# Substitutions in an antibody against a kinesin light chain

The target was kinesin light chain from Triparma laevis, possibly a single domain of it.

Target sequence: MMNIAIVYQIMKDFGEAEELYERALEGKEGQLGKDHESTIRCARNIKLCLEASGNDERLAQLLAAYPKLKTN

Starting antibody Fv, numbered sequentially along each chain: VH: EVQLVQSGAEVKKPGSSVKVSCKASGGTFRSYDISWVRQAPGQGLEWMGGYNNYRGTPNYAQKFQGRVTITADESTSTAYMELSSLRSEDTAVYYCAREELLLNPGGRFFIPVMDYWGQGTLVTVSS VL: DIQMTQSPSSLSASVGDRVTITCRASQSIFYELNWYQQKPGKAPKLLIYDASSLQSGVPSRFSGSGSGTDFTLTISSLQPEDFATYYCQQSFDYPFTFGQGTKLEIK

A model of the two together, with the target as the first chain:
């Protein structure tokens, strides 16, 4: 799921990439928790995807949930 | 492979504007971003802003907000940076650079880098 | 903005020496630290990305390490062509920011 999202992001198919990343993030949150390195790394890829696509509303929601991904 | 060629040196008076061009060849212009970085004589590097070629939108460092305008023309594969209200402390070499996402060795995380740079454009602001 | 602080600001060393340059971020940037080399009159050149990954074509005497806030660039055996200024740069969040640079001079 995450590997497929990475391919979509490379192809600039940001909508598909975001959808798959969000599903992967939900799975990692359930299995590992929000503070686990693998979960945070997934959220970081989503951040880059949302910045590239300009989805500012989702970006703000993501950063509220993952404050470690932003400048203090 | 990717080459960035910038416009020539400029001498400007305080209060005026300068527009530096950056023509890209190689690769697909729409597939990567262009960053603008300046360096005053004997000083370090300072990121000014960038341009997302996919969206067609700029992103500016707060220090330059209101004075810098970054644009691009996809048909000519050329990015532009315009700095207005010039002051003597704006004397610097201005670089464009390709901003690209690289994957880490595990292939799972994207890392922004500036991997190809233009030759630089000296802008001198003097009375 | 995330402030990047390099140490030392300048340094003199001999060919064959092991050289270490440090970089500290004002907050955790995970591994999102790049290193650039700049020779006089030239544009910067990417050496290392993601703290420790060598860019293609960069000699193996260059290495990077660190995570969080503390990062190190090491040249294991200094060569004459390594005379340059070195910059760290965080790619964690916009605006991208650079350290002030470390000028490496050969004795």
């Amino acid at each position: 799921m995450m590997n497929i999202a990475i391919v979509y992001q490379i192809m600039k198919d940001f909508g598909e990439a975001e959808e798959l990343y969000e599903r992967a993030l939900e799975g990692k949150e359930g299995q590992l928790g929000k503070d686990h390195e693998s979960t945070i790394r997934c959220a970081r890829n989503i951040k880059l995807c949302l910045e590239a696509s300009g989805n500012d509303e989702r970006l703000a929601q993501l950063l509220a949930a993952y404050p470690k991904l932003k400048t203090n | 492979e990717v080459q960035l060629v910038q416009s020539g040196a400029e001498v400007k008076k305080p209060g005026s504007s300068v527009k530096v061009s950056c023509k890209a060849s190689g690769g697909t212009f729409r597939s990567y971003d262009i960053s603008w970085v300046r360096q005053a004589p004997g000083q370090g590097l300072e990121w000014m802003g960038g341009y997302n070629n996919y969206r067609g939108t700029p992103n500016y460092a707060q220090k330059f907000q209101g004075r810098v305008t970054i644009t691009a023309d996809e048909s000519t594969s050329t990015a532009y940076m315009e700095l207005s209200s010039l002051r003597s402390e704006d004397t610097a070499v201005y670089y464009c650079a390709r901003e690209e996402l690289l994957l880490n060795p595990g292939g799972r995380f994207f890392i922004p880098v500036m991997d190809y740079w233009g030759q630089g454009t000296l802008v001198t602001v003097s009375s | 903005d995330i402030q990047m602080t390099q140490s030392p600001s300048s340094l003199s060393a001999s060919v064959g020496d092991r050289v270490t340059i440090t970089c500290r971020a004002s907050q955790s940037i995970f591994y999102e630290l790049n290193w650039y080399q700049q020779k006089p009159g030239k544009a910067p050149k990417l050496l290392i990305y993601d703290a420790s990954s060598l860019q293609s074509g960069v000699p193996s005497r260059f290495s990077g390490s660190g995570s969080g806030t503390d990062f190190t660039l090491t040249i294991s055996s200094l060569q004459p062509e390594d005379f340059a200024t070195y910059y760290c740069q965080q790619s964690f969040d916009y605006p991208f920011t650079f350290g002030q640079g470390t000028k490496l001079e050969i004795k």

Every structure and every effect on binding described here was predicted by computer rather than measured.

## Step 1: VL F30L

The starting design served as the template, the best design so far. Its VL F30, in CDR-L1, packed against the target's I40. (Binder residues carry VH or VL, and all others are the target's.) The calculation strongly disfavored VL F30L, and the variant had no reliable pose. Leucine is smaller than phenylalanine but still hydrophobic, so the lost ring alone did not explain such a large effect.

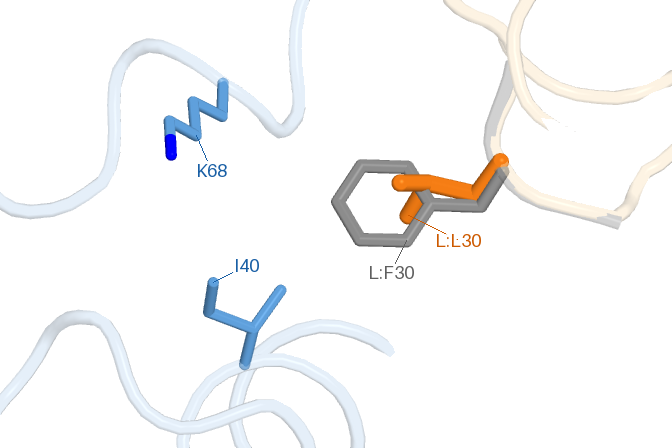
VL F30L overlaid on the template's pose near I40 and K68, with the old side chain gray, the new one orange and target residues blue. The close-ups each come from a single predicted structure, whose polar contacts are dashed; the text follows the consensus of the predictions, so the two can differ.

## Step 2: VL F92M

VL F92, in CDR-L3, lay against L69 and K70 while its backbone hydrogen-bonded to R44 and K47. Methionine here was heavily disfavored, with no dependable placement on the target. A flexible side chain may have supported those backbone bonds less well than a rigid ring.

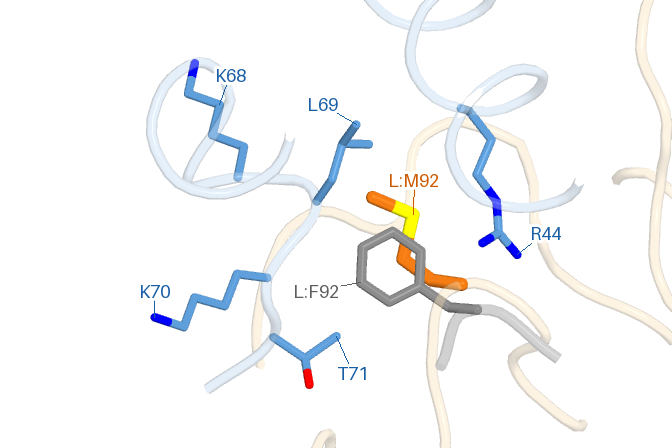
VL F92M with R44 and K68 through T71.

## Step 3: VH R55L and VL S91G

VH R55, in CDR-H2, rested on A52, S53 and G54 and hydrogen-bonded to the S53 backbone. VL S91, in CDR-L3, bonded to R44 through its own backbone. The calculation strongly disfavored the leucine and glycine pair, leaving the pose uncertain. Leucine cannot make a side-chain hydrogen bond and glycine can loosen a loop, so either could have been responsible.

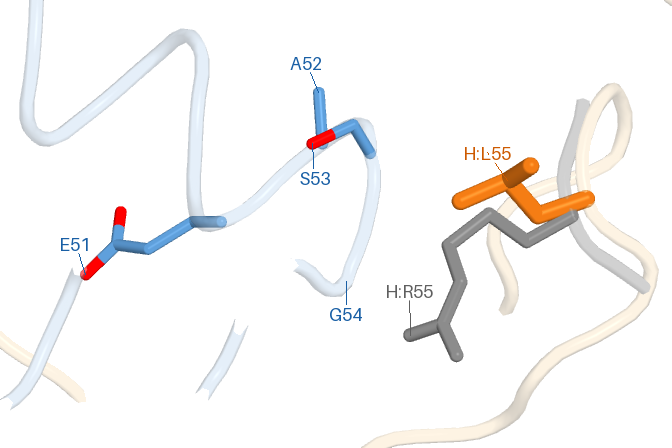
VH R55L overlaid on the template's pose, beside E51 through G54.

## Step 4: VH R55Y

Tyrosine alone replaced VH R55, the arginine lying along A52 to G54. This was disfavored by a wide margin, and no trustworthy pose emerged. A stiff ring probably could not follow this stretch of backbone as the long, flexible arginine did.

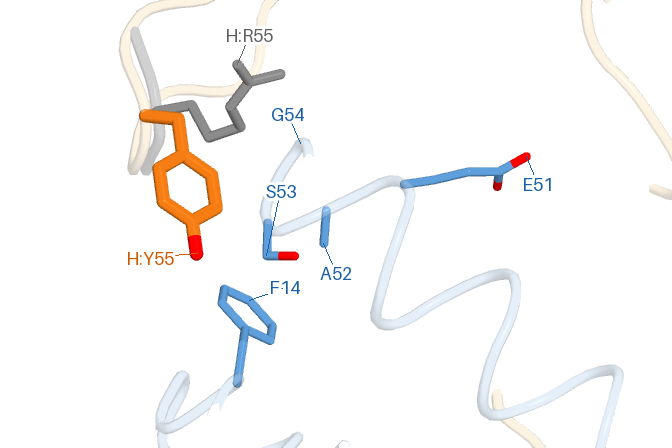
VH R55Y overlaid on the template's pose, near F14 and E51 through G54.

## Step 5: VL E32N

VL E32, in CDR-L1, formed a salt bridge with R44. The calculation strongly disfavored asparagine and could not place the variant reliably. An amide can hydrogen-bond to arginine but cannot balance its charge, which suggested that this position needed an acid.

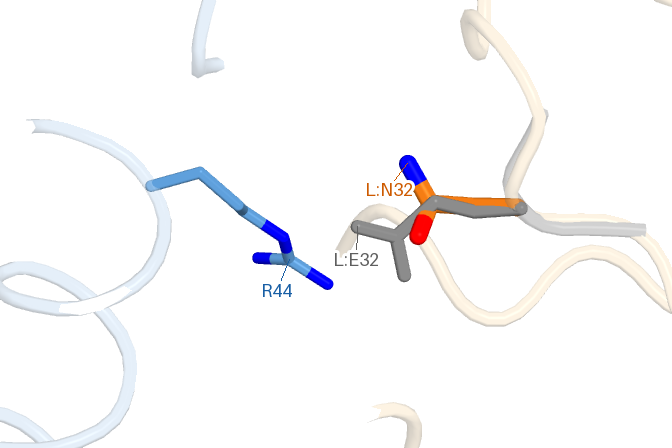
VL E32N overlaid on the template's pose, beside R44.

## Step 6: VH F109I and VL Q27N

VH F109, in CDR-H3, packed against M2 and R41. VL Q27, in CDR-L1, touched T71 and N72 and hydrogen-bonded to the backbone of K70 and N72. Isoleucine and asparagine together were heavily disfavored, and the pose was unresolved. The first removed a flat ring and the second shortened an amide's reach, but their effects could not be separated.

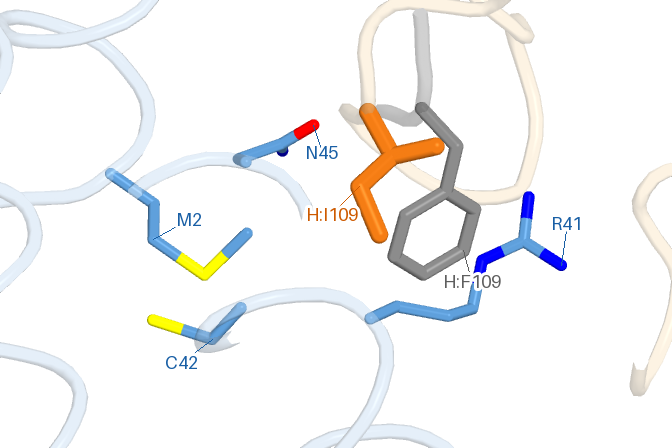
VH F109I with M2, R41, C42 and N45.

## Step 7: VH F110S

VH F110, in CDR-H3, covered I6, Q9 and I10, and its backbone bonded to N45. The calculation was about neutral toward serine, so the template was kept.

The ring's packing vanished, but the N45 bond survived. VH L101 now reached Q9, VH F109 reached N45 and VL Y31 reached R41, which perhaps compensated. Three backbone hydrogen bonds were lost: VH S31 to K12, VH R108 to N45 and VL F92 to K47.

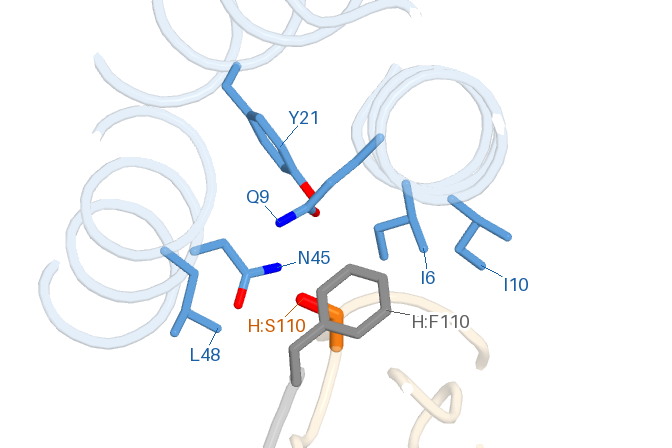
VH F110S with I6, Q9, I10, N45 and L48.

## Step 8: VH F109W and VL F30W

Tryptophan replaced both VH F109, which lay on M2 and R41, and VL F30, which lay on I40. The calculation strongly disfavored the pair and found no convincing pose. Either larger ring might have crowded the helical surface facing it.

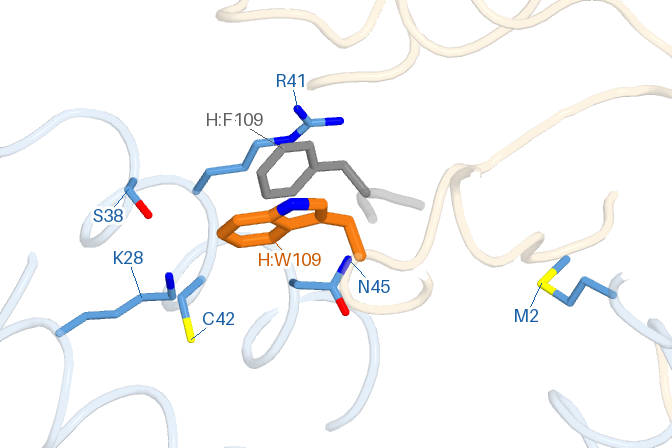
VH F109W with M2, S38, R41, C42 and N45.

## Step 9: VH R108S and VL Y94K

VH R108, in CDR-H3, bonded to N45 through its backbone, while VL Y94, in CDR-L3, only grazed E51 and T71. Serine and lysine together were favored by the calculation, and this design became the template.

VH S108 kept the N45 bond, which needed no particular side chain. VL K94 made no consistent target contact, and VL F92 lost its bond to K47. These contacts did not explain the gain, and neither substitution could be credited alone.

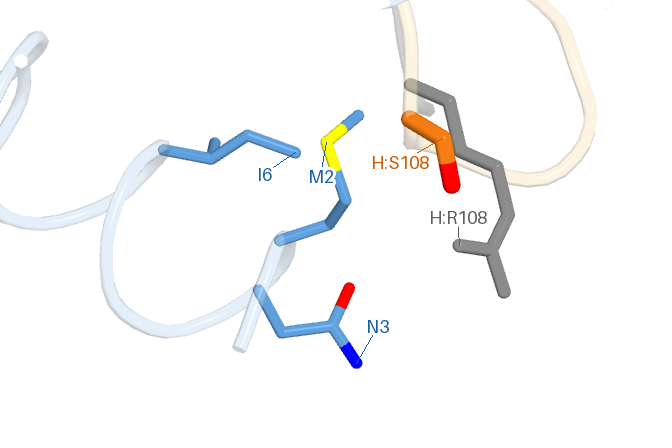
VH R108S with M2, N3 and I6.

## Step 10: VH F110Y

VH F110 still lay over I6, Q9 and I10, with its backbone bonded to N45. Tyrosine was disfavored by the calculation.

VH Y110 kept I6, I10 and the N45 bond but left Q9. VH F109 gained packing on N45 and VH P112 on L48, while VH S108 lost its N45 bond and VL F92 left K70. Since serine had been tolerated on the earlier template, polarity alone was an unlikely cause. A hydroxyl at the ring's tip may simply have fitted poorly.

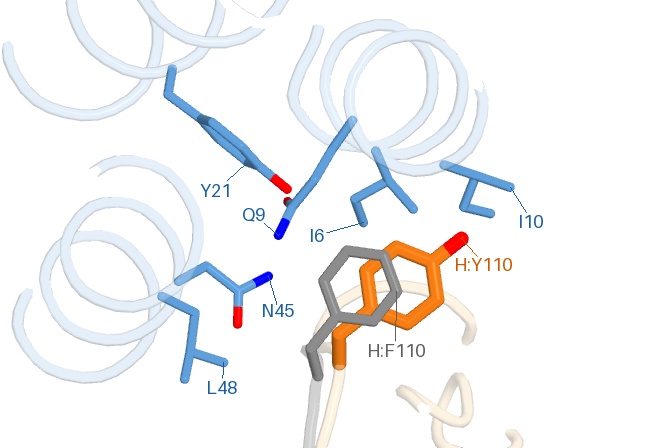
VH F110Y with I6, Q9, I10, N45 and L48.

## Step 11: VL E32R and VL D93K

VL E32 packed against R44 and formed a salt bridge with it. VL D93, in CDR-L3, paired with K47, touched K70 and hydrogen-bonded to both the backbone and side chain of T71. The calculation heavily disfavored reversing both charges, and no reliable pose remained. Repulsion from R44 and K47 was the likely cause, though each substitution's share was unknown.

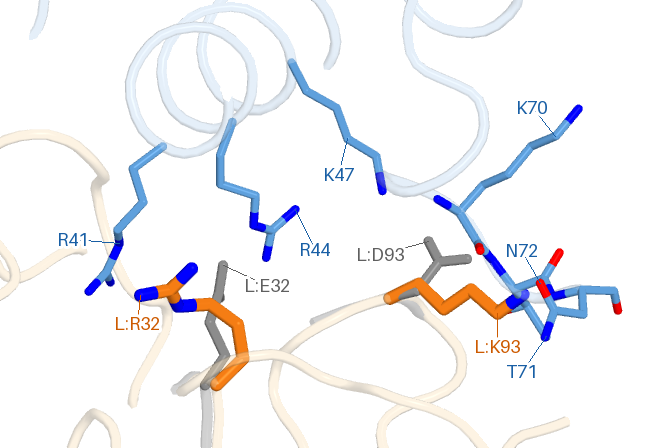
VL D93K and VL E32R overlaid on the template's pose, with R41, R44, K47 and K70 through N72.

## Step 12: VL D93Y

Tyrosine replaced VL D93, the partner of K47, K70 and T71. It was strongly disfavored.

VL Y93 gave up those contacts, instead packing on K68 and bonding to its backbone. VL I2 and VL Q27 also left T71, and VL Q27 lost its bond to K70. The small acid had apparently helped hold the target's C-terminal loop where several binder residues could reach it.

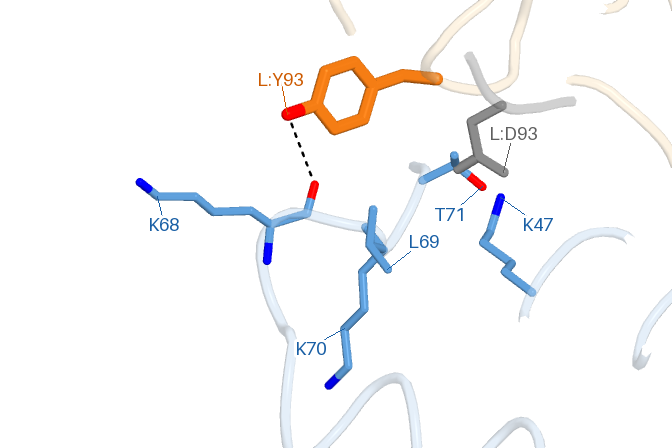
VL D93Y with K47 and K68 through T71.

## Step 13: VL Y31H

VL Y31, in CDR-L1, packed against E37. The calculation disfavored histidine. VL H31 only brushed E37 and R41, probably because its shorter side chain could not cover the same surface.

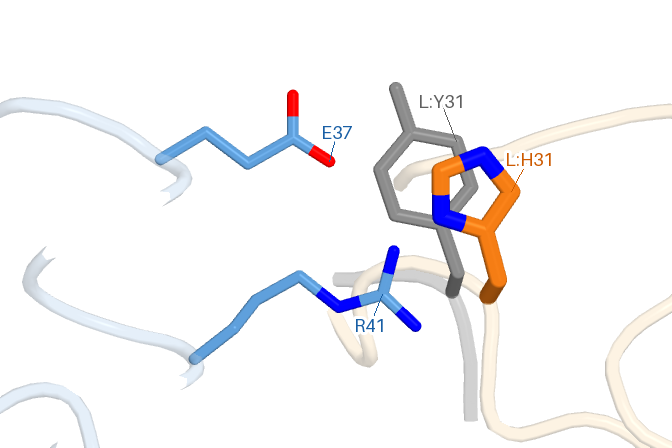
VL Y31H with E37 and R41.

## Step 14: VL F30L

VL F30 still rested on I40, and leucine was tried again, now alongside VH S108 and VL K94. It was favored by the calculation and carried into the template.

VL L30 kept the I40 contact, and VH L101 gained one with L48. An aliphatic side chain was apparently sufficient against isoleucine. The same substitution had been strongly disfavored in step 1, so its predicted effect depended on the background, in a way the contacts did not explain.

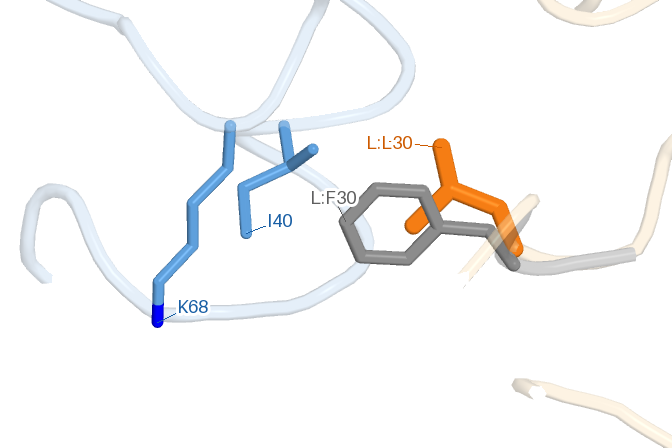
VL F30L with I40 and K68.

## Step 15: VL E32D

VL E32, which packed on R44 and paired with its charge, was shortened to aspartate. The calculation favored this substitution, and it joined the template.

VL D32 kept the salt bridge without the packing. VL F92 regained its backbone bond to K47, while VH L101 left L48. The shorter acid may have let neighboring CDR-L3 settle more closely. Together with step 5, this suggested that the charge mattered more than glutamate's length.

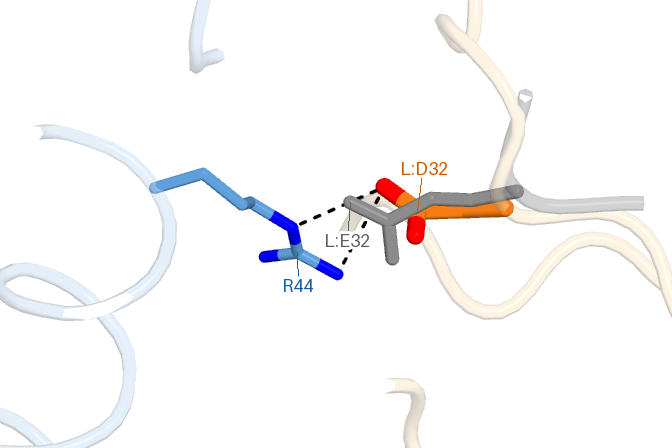
VL E32D with R44.

## Step 16: VH R55Y and VH F109A

VH R55 lay along A52, S53 and G54, and VH F109 against M2 and R41. Tyrosine and alanine together were disfavored by a large margin, and the template stood.

VH Y55 touched F14, A52 and S53 but not G54, and VH A109 kept only R41. VL D93 gained packing on T71, but VH N52 lost its bond to A52, VH Y54 left F14 and VL L30 left I40. Tyrosine may have displaced its CDR-H2 neighbors, consistent with step 4, although alanine could also have contributed.

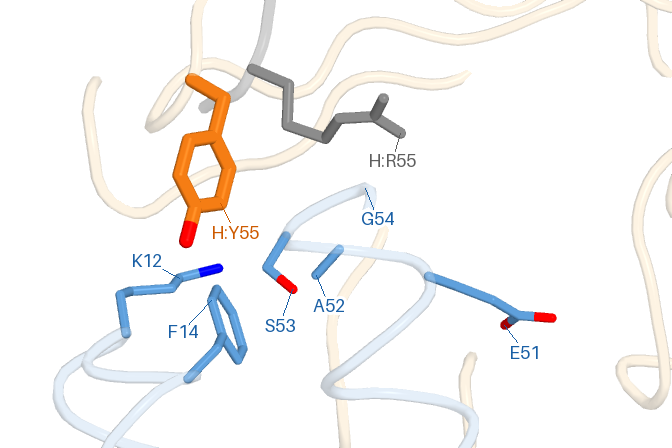
VH R55Y with K12, F14 and E51 through G54.

## The resulting design

The best design came from step 15 and carried VH R108S, VL F30L, VL E32D and VL Y94K. The calculation strongly favored it over the start and modelled its interface with confidence.

Final sequence: VH: EVQLVQSGAEVKKPGSSVKVSCKASGGTFRSYDISWVRQAPGQGLEWMGGYNNYRGTPNYAQKFQGRVTITADESTSTAYMELSSLRSEDTAVYYCAREELLLNPGGSFFIPVMDYWGQGTLVTVSS VL: DIQMTQSPSSLSASVGDRVTITCRASQSILYDLNWYQQKPGKAPKLLIYDASSLQSGVPSRFSGSGSGTDFTLTISSLQPEDFATYYCQQSFDKPFTFGQGTKLEIK

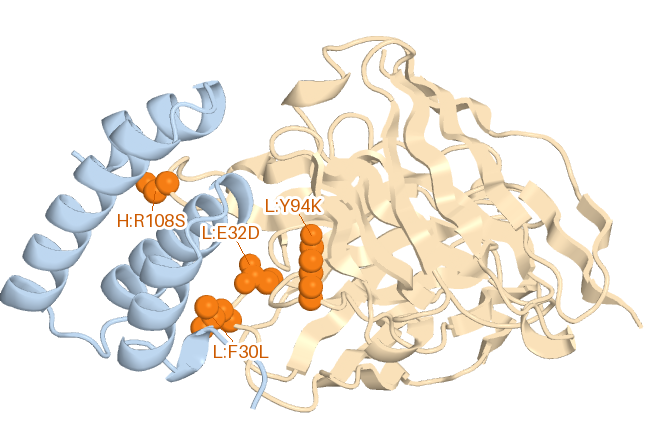
The whole final complex, with the target pale blue, the binder pale orange and the side chains that differ from the start as orange spheres.

## What the predictions favored against this target

The predictions favored acids facing the target's basic helix: aspartate at VL 32 for R44 and at VL 93 for K47 and T71. In the final model, VL D50 also paired with R41. Backbone hydrogen bonds ran from VL S91 to R44, from VL F92 to R44 and K47, and from VH S108 and VH F110 to N45.

Around these bonds, the predictions favored phenylalanine at VL 92 against L69 and K70, tyrosine at VL 31 against E37 and R41, and arginine at VH 55 along A52 to G54. Leucine at VL 30 suited I40, but only once VH S108 and VL K94 were present. VH F109 and VL Q27 seemed worth keeping, although neither was changed alone. The ring of VH F110 appeared dispensable on the starting template, where serine did about as well.

The substitutions to avoid, by these predictions, were those that removed or reversed the charge at VL 32 or VL 93, put tyrosine at VH 55 or VH 110, or replaced the rings of VL Y31 and VL F92 with histidine and methionine, respectively.